The site on this target, an EF-hand domain-containing protein, poses a mixed chemical problem. Acidic side chains, lysines and exposed loop backbone need polar partners, while the nonpolar patches among them favor burial. A 63-residue minibinder has to accommodate both. All structures and binding outcomes here are computed, and none has been checked by experiment.

Target sequence: MTTRYTAKIMPLNEAVIGTSVSGKAELIEDGDTLKIKIEATGTPPNMMHWSHFHGFPDGTKGRVPTKDADTNGDGVIDLPELYAVAGQTMVPFDNAPQDINIPHDNYPHSDENGNWKYEFEVPLGELKKKFKEKFGSEDLQLDTRTVLIHGVPESVELPDTVEGTVKGYGPHTTLPIGVGEIEKV

Starting binder: MPKTIDELLEEVKDNAYMKLVAETYREAYKNGNLGMYGFEDEKDALDYLLEFWKKVKKFDAKR

Folding the sequences together gives this model.
Amino acid sequence: MTTRYTAKIMPLNEAVIGTSVSGKAELIEDGDTLKIKIEATGTPPNMMHWSHFHGFPDGTKGRVPTKDADTNGDGVIDLPELYAVAGQTMVPFDNAPQDINIPHDNYPHSDENGNWKYEFEVPLGELKKKFKEKFGSEDLQLDTRTVLIHGVPESVELPDTVEGTVKGYGPHTTLPIGVGEIEKV
Amino acid sequence: MPKTIDELLEEVKDNAYMKLVAETYREAYKNGNLGMYGFEDEKDALDYLLEFWKKVKKFDAKR
Repeated sequence: MTTRYTAKIMPLNEAVIGTSVSGKAELIEDGDTLKIKIEATGTPPNMMHWSHFHGFPDGTKGRVPTKDADTNGDGVIDLPELYAVAGQTMVPFDNAPQDINIPHDNYPHSDENGNWKYEFEVPLGELKKKFKEKFGSEDLQLDTRTVLIHGVPESVELPDTVEGTVKGYGPHTTLPIGVGEIEKV
Repeated sequence: MPKTIDELLEEVKDNAYMKLVAETYREAYKNGNLGMYGFEDEKDALDYLLEFWKKVKKFDAKR
């Protein structure tokens, strides 16, 4: 059985970054495999960009944040503010998404033109088993999740109140720069 | 001085942003997911939150 999902990736934090992230994600459940392909432009060039899908374990639909999500008024939508609207970090777009291991350096790098892409075939059964362990259900509910792309260069100045949420990695690594709601096709 | 994230939440209950931040880590702690955020245990996350609260208070005082 094949089920197809897509997301249009919209920019976040454009004023801070100085560019606008745009892109598209496709996720296909095909038998025992989840096929993921993401292409984005306008990312800061020549650097690693973390990426995951986010959501709410209870199945509430995650949304693209608006400017009202800047709860502390520092001009930046950081991760706690994003989580409240788009949902919490769930499954990483790395070389082993089924392990749900978030803090590491194995995410794709953008090229010199700010093009970023990810393509991977995830063992779906293993992912569902780990997903149940972490979030209480095997049901990925992909049409309730959001796709996130993160990361800005260390040269970008961020307010002291920008929360990075991941110990060992600063807010430059985790700042959301692109977001898309996943829809069933 | 709060000894748990729940105690910190009571102290920061009137700060909407700190409430969001602290609730994020409380939910992760409750569900066994602190490791997804790089924390070893509740104390590790609480220590981080207390340092961050100082920054938030300083920012709010400037506005």

Each step makes replacements in the incumbent, the best binder so far, and is judged against it.

## Step 1: positions 52 and 59

In binder helix 4, F52 lies against target T161, V162 and E163, and F59 against target D74 and T161. What is the predicted net effect of F52→H/F59→W on binding?

Prediction: A net gain, and this variant becomes the incumbent. H52 hydrogen-bonds to target E163 and the T161 backbone, while W59 keeps the same neighbors. A polar ring plausibly suits this loop, though neither replacement is tested alone.

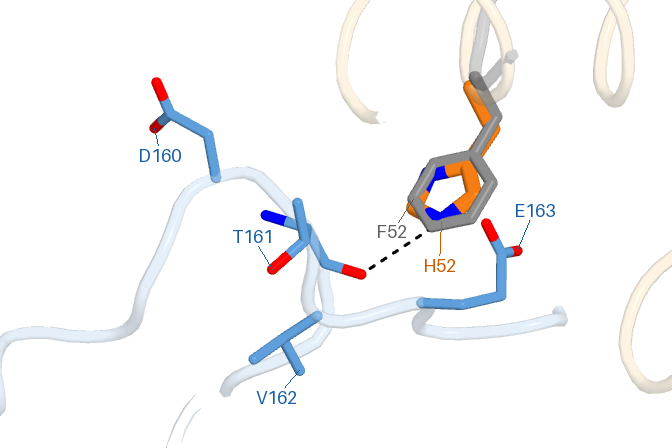
F52→H beside target T161, V162 and E163, with the old side chain gray, the new one orange and target residues blue. Dashes in these pictures mark polar contacts in a single prediction; some don't hold up in repeat predictions, and the text doesn't count them.

## Step 2: positions 33 and 59

Binder N33, in helix 3, hydrogen-bonds to the target's K134 backbone, and W59 rests on target D74 and T161. Might N33→L/W59→F be expected to bind more poorly?

Prediction: No; binding should be similar, so the incumbent stays. L33 trades the hydrogen bond for contact with target K134 and F135, and F59 covers the same residues as tryptophan. Both positions seem tolerant, unless their effects cancel.

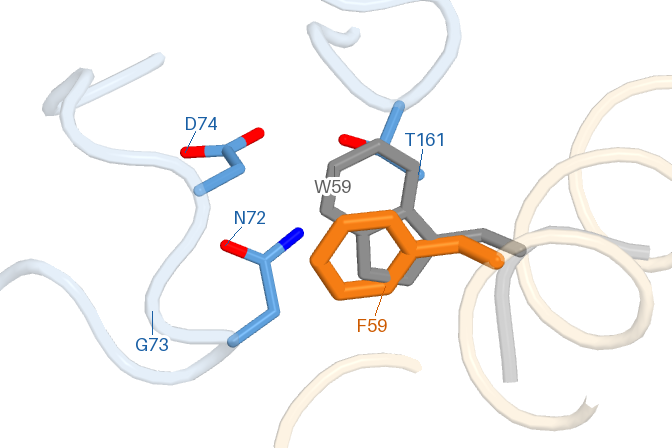
W59→F near target D74 and T161.

## Step 3: positions 20 and 25

In binder helix 2, L20 touches target T71 and E81, while Y25 hydrogen-bonds to target E163 and the T165 backbone. Is L20→K/Y25→T predicted to bind more strongly?

Prediction: No, it appears to bind more weakly and is dropped. K20 hydrogen-bonds to target T71 but leaves E81, and T25 has no lasting contact. Threonine is probably too short to reach the loop, although the lysine may share the blame.

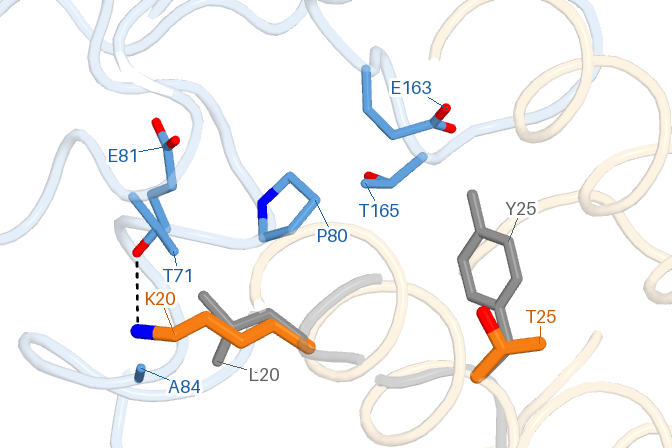
L20→K/Y25→T with target T71, E81, E163 and T165.

## Step 4: positions 17 and 48

Binder Y17, in helix 2, lies among target N72, D78 and E81, hydrogen-bonding to D78 and the backbone of T161 and E163. Y48, in helix 4, touches target E163. Does Y17→S/Y48→R reduce predicted affinity?

Prediction: No, affinity seems steady, and the incumbent stands. S17 reaches only target N72, while R48 forms a salt bridge with target E163 and a hydrogen bond to the V166 backbone. Gains at one position may offset losses at the other.

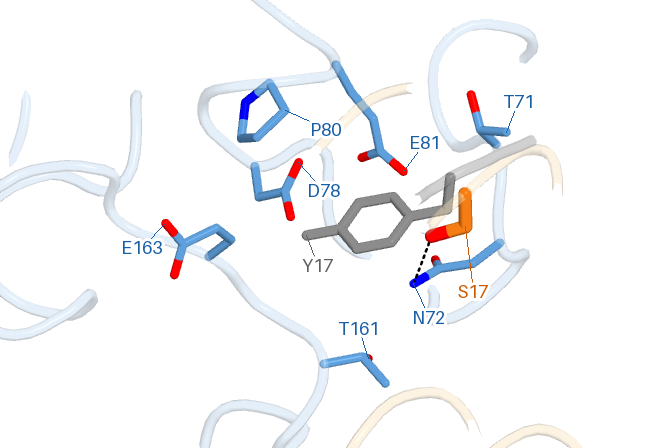
Y17→S near target N72, D78, E81 and T161.

## Step 5: position 24

Binder T24, in helix 2, rests against target Y83. What does T24→L do to modelled binding?

Prediction: Nothing notable; binding holds steady and threonine stays. L24 keeps target Y83 and also reaches T165, but the extra nonpolar contact apparently adds little.

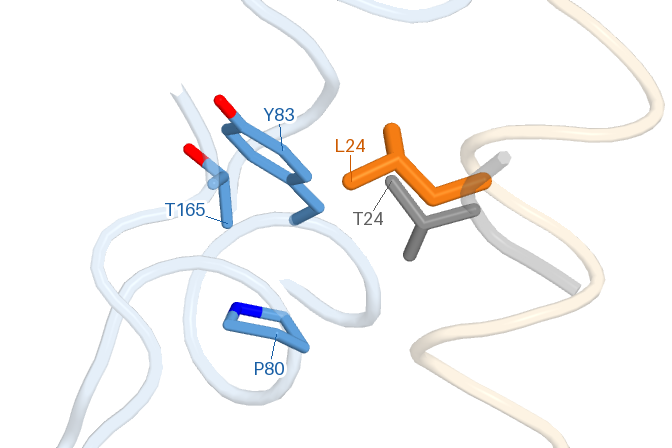
T24→L beside target Y83 and T165.

## Step 6: position 28

Binder A28, one turn further along helix 2, has no consistent target contact. How is the predicted outcome of A28→F best characterised?

Prediction: Greatly improved binding, giving a new incumbent. F28 lies against target Y83, and binder L20 shifts from target T71 toward P80. The large ring probably fills space that alanine leaves empty, burying aromatic surface on both sides.

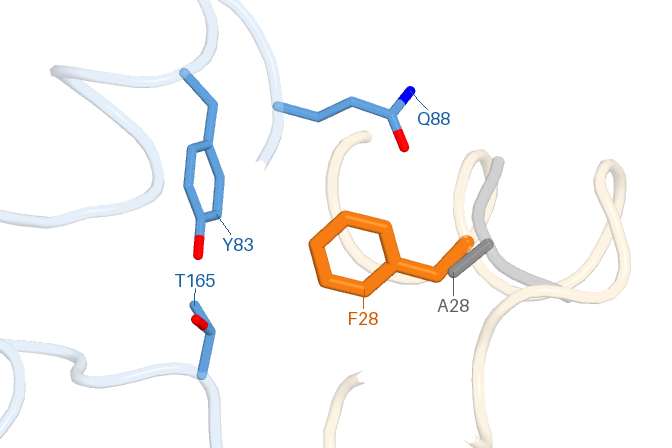
A28→F near target Y83, Q88 and T165.

## Step 7: position 27

Binder E27, in helix 2, only grazes target Q88. What net effect on binding is expected from E27→N?

Prediction: No net effect, so glutamate remains. N27 makes no persistent contact, suggesting that this position is peripheral to the interface.

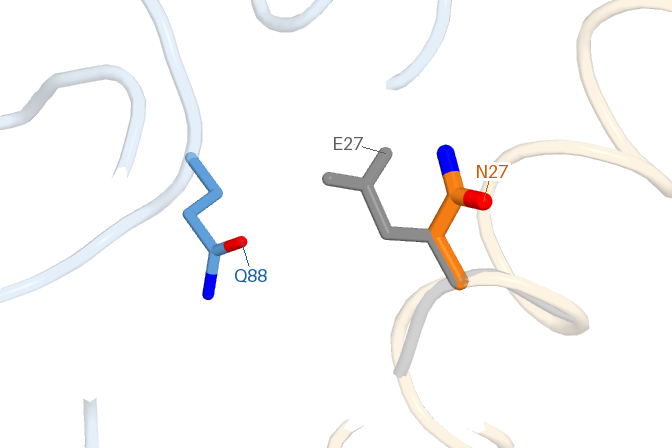
E27→N near target Q88.

## Step 8: positions 25 and 33

Binder Y25 touches target T165 and hydrogen-bonds to E163, while N33 bonds to the target's K134 backbone. Might Y25→R/N33→Y be expected to bind more poorly?

Prediction: No; binding should be similar, and neither replacement is kept. R25 forms a salt bridge with target E163, and Y33 meets target P57, Q88 and F135. Unlike threonine in step 3, arginine still reaches E163, so length with a polar tip may be what position 25 needs.

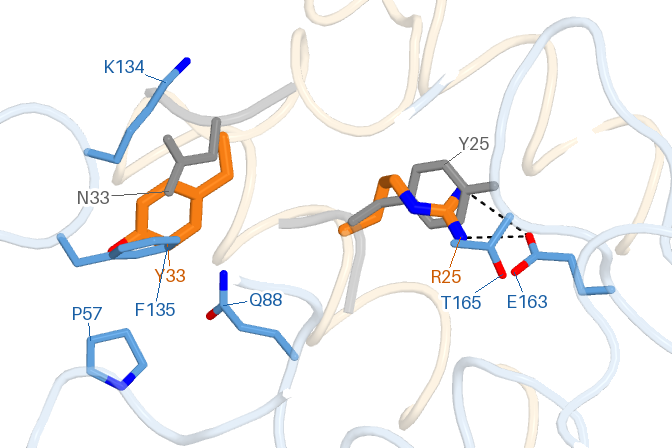
Y25→R/N33→Y with target P57, Q88, F135 and E163.

## Step 9: position 20

Binder L20 now sits against target P80 and E81. Is L20→F predicted to bind more strongly?

Prediction: No, it appears to bind far more weakly and is discarded. F20 touches target T71, P80 and A84 but loses E81. The contacts alone do not explain so large a drop; perhaps the rigid ring fits poorly against this target helix.

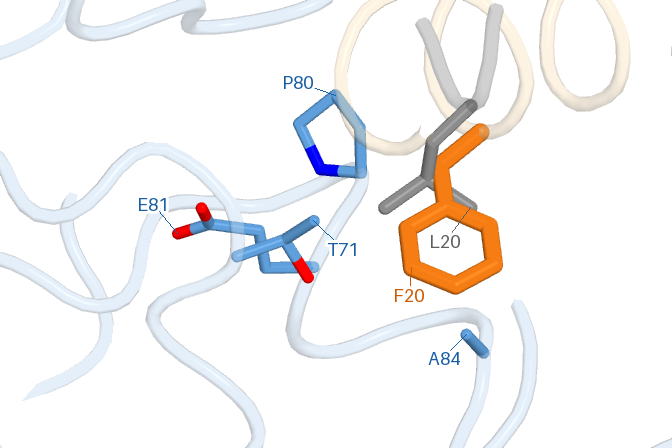
L20→F among target T71, P80, E81 and A84.

## Step 10: positions 36 and 37

In binder helix 3, M36 nestles among target I100, I102, K134 and F135. Y37 touches target T89, hydrogen-bonds to its backbone and pairs backbone to backbone with target K167. Does M36→P/Y37→N reduce predicted affinity?

Prediction: Yes, affinity seems to fall sharply, so the incumbent stays. P36 retains only target K134. N37 keeps the K167 pairing but exchanges target T89 for a bond to the T165 backbone. Uncovering the hydrophobic patch is a likely cost, and proline may distort the helix, but the two replacements cannot be separated.

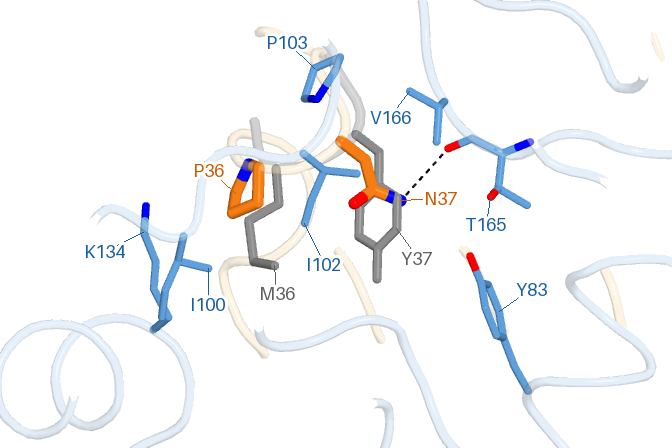
M36→P/Y37→N with target I100, I102, K134 and T165.

## Step 11: position 28

Binder F28 leans on target Y83. What does F28→L do to modelled binding?

Prediction: It weakens binding, and phenylalanine stays. L28 loses target Y83 and merely brushes Q88. Since alanine also misses Y83, the position seems to need the reach and flat face of a ring, beyond simple hydrophobicity.

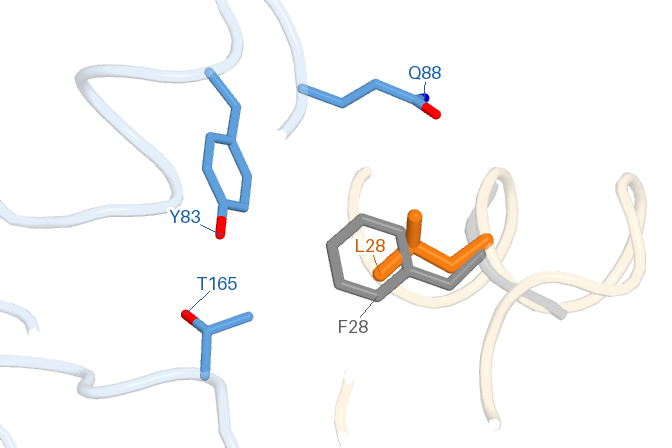
F28→L near target Y83 and Q88.

## Step 12: position 44

Binder D44, in helix 4, forms a salt bridge with target K167. How is the predicted outcome of D44→E best characterised?

Prediction: Unchanged binding, so aspartate remains. E44 makes the same salt bridge, the flexible lysine presumably accommodating the extra methylene.

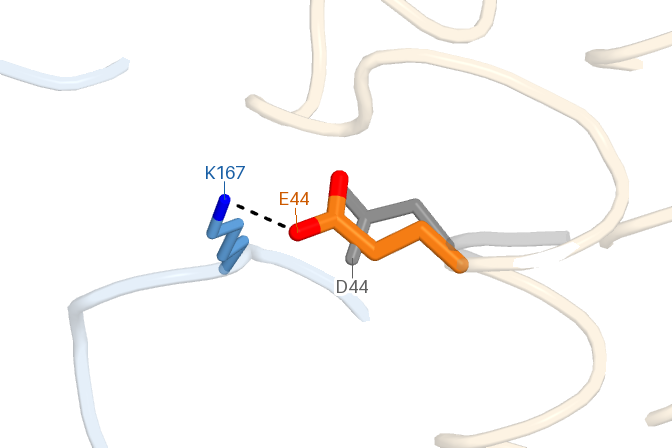
D44→E beside target K167.

## Step 13: position 48

In the incumbent, binder Y48 rests against target K167. What is the predicted net effect of Y48→E on binding?

Prediction: A net gain, and E48 is carried forward. It sits near the like charge of target E163, which would ordinarily be unfavorable, while binder H52 gains contact with target V162. These contacts do not readily explain the improvement.

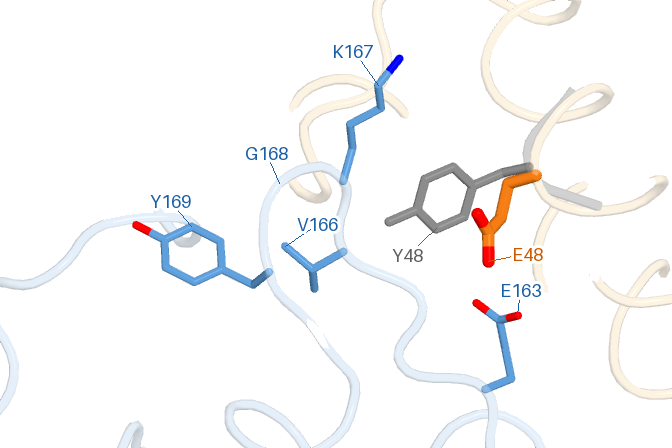
Y48→E near target E163 and K167.

## Step 14: position 48

Binder E48 lies close to target E163, acid beside acid. Might E48→R be expected to bind more poorly?

Prediction: No; binding should be similar, and glutamate stays. R48 gains a salt bridge with target E163 and a bond to the V166 backbone, but binder H52 loses its E163 hydrogen bond and V162 contact. These changes may cancel. With opposite charges faring alike, charge alone is a poor guide here.

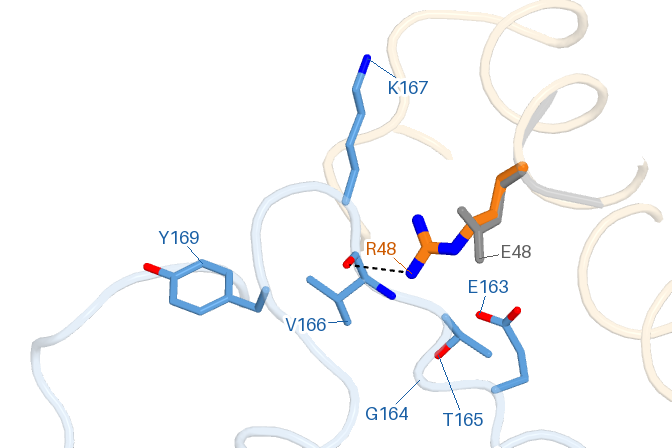
E48→R near target E163 and V166.

## Step 15: position 21

Binder V21, in helix 2, sits against target P80. Is V21→S predicted to bind more strongly?

Prediction: No, it appears to bind more weakly, so valine remains. S21 still touches target P80 and adds a hydrogen bond to E163, but binder L20 slips off P80. The new bond probably fails to repay the lost nonpolar cover of the proline.

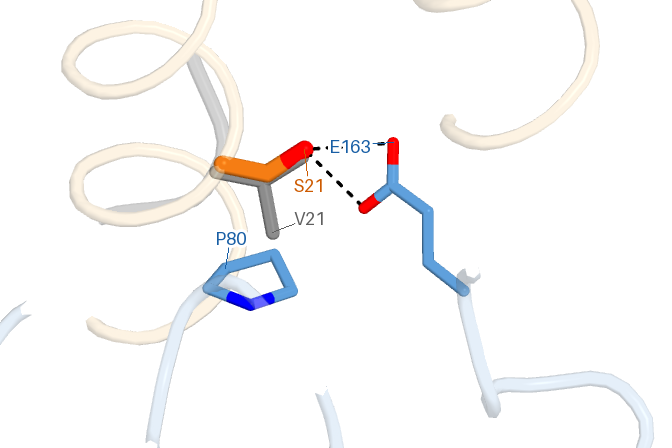
V21→S with target P80 and E163.

## Step 16: positions 39 and 56

Binder F39, in a loop, lies along target T165, V166 and K167, while V56, in helix 4, only skims target T161. Does F39→E/V56→I reduce predicted affinity?

Prediction: Yes, affinity seems to drop steeply, and the pair is rejected. I56 settles against target T161, but E39 holds no stable contact, and binder Y25 loses its packing against target E163 and T165. Removing the ring is the likelier cause, though it is not tested alone.

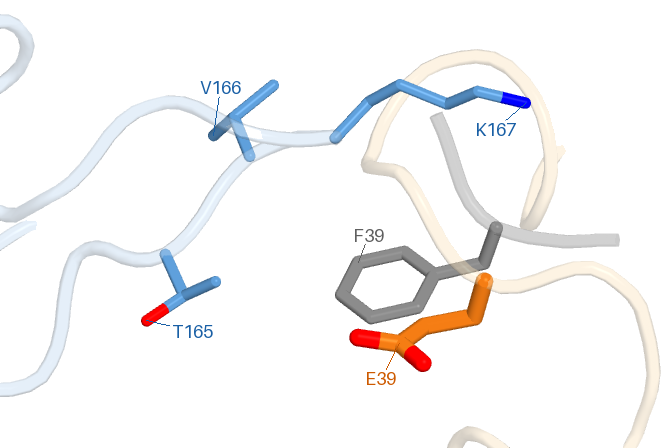
F39→E near target T165, V166 and K167.

## Step 17: position 44

Binder D44 still forms its salt bridge with target K167. What does D44→Q do to modelled binding?

Prediction: Nothing notable; binding holds steady and the incumbent stands. Q44 touches target K167 without the salt bridge. With aspartate, glutamate and glutamine all comparable, that charge pair seems to contribute little.

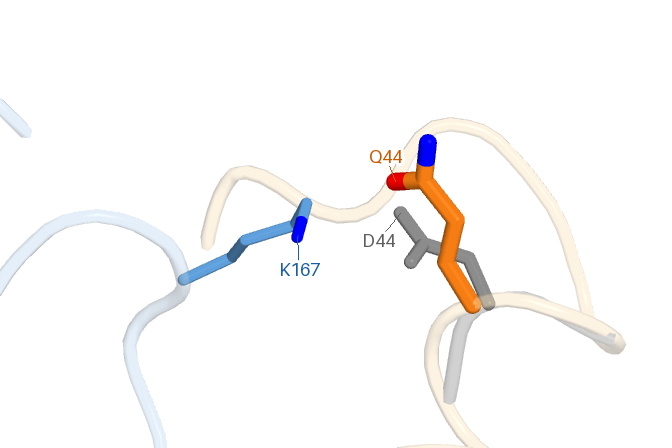
D44→Q beside target K167.

## What the predictions favor

The best design overall carries A28→F/Y48→E/F52→H/F59→W. Its interface is modelled with confidence, and it is predicted to bind far better than the start.

Final binder: MPKTIDELLEEVKDNAYMKLVAETYREFYKNGNLGMYGFEDEKDALDELLEHWKKVKKWDAKR

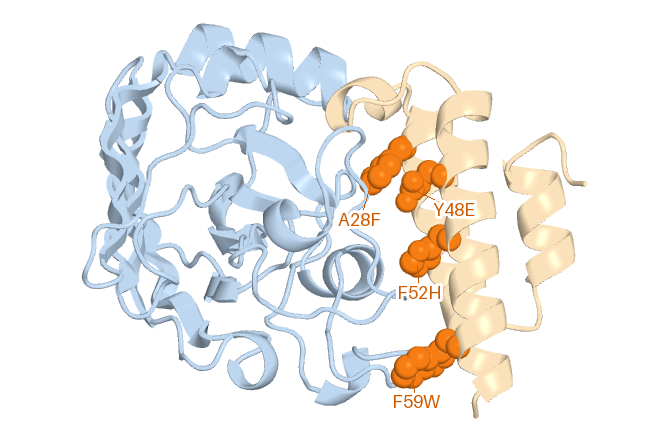
The final complex, with the target pale blue, the binder pale orange and the side chains that differ from the start as orange spheres.

The predictions most clearly favor well-fitted nonpolar contact with the target's P80–Y83 helix: an aromatic ring at binder position 28, valine at 21, and leucine rather than phenylalanine at 20. Evidence from paired replacements also favors keeping binder M36 on the target's I100, I102 and F135 patch, Y37 beside target T89, and F39 along target T165–K167.

Around target T161–E163, the models favor polar partners: histidine at binder position 52, accompanied by an aromatic at 59, and a long hydrogen-bonding side chain at 25. Position 48 does better with glutamate than tyrosine, and arginine is comparable to glutamate. Positions 24, 27, 33 and 44 appear tolerant.

The changes to avoid are shrinking binder F28, making V21 polar, putting a ring at 20 and, less certainly, introducing proline at 36 or an acid at 39. An added hydrogen bond or salt bridge is not by itself enough to improve predicted binding at this site.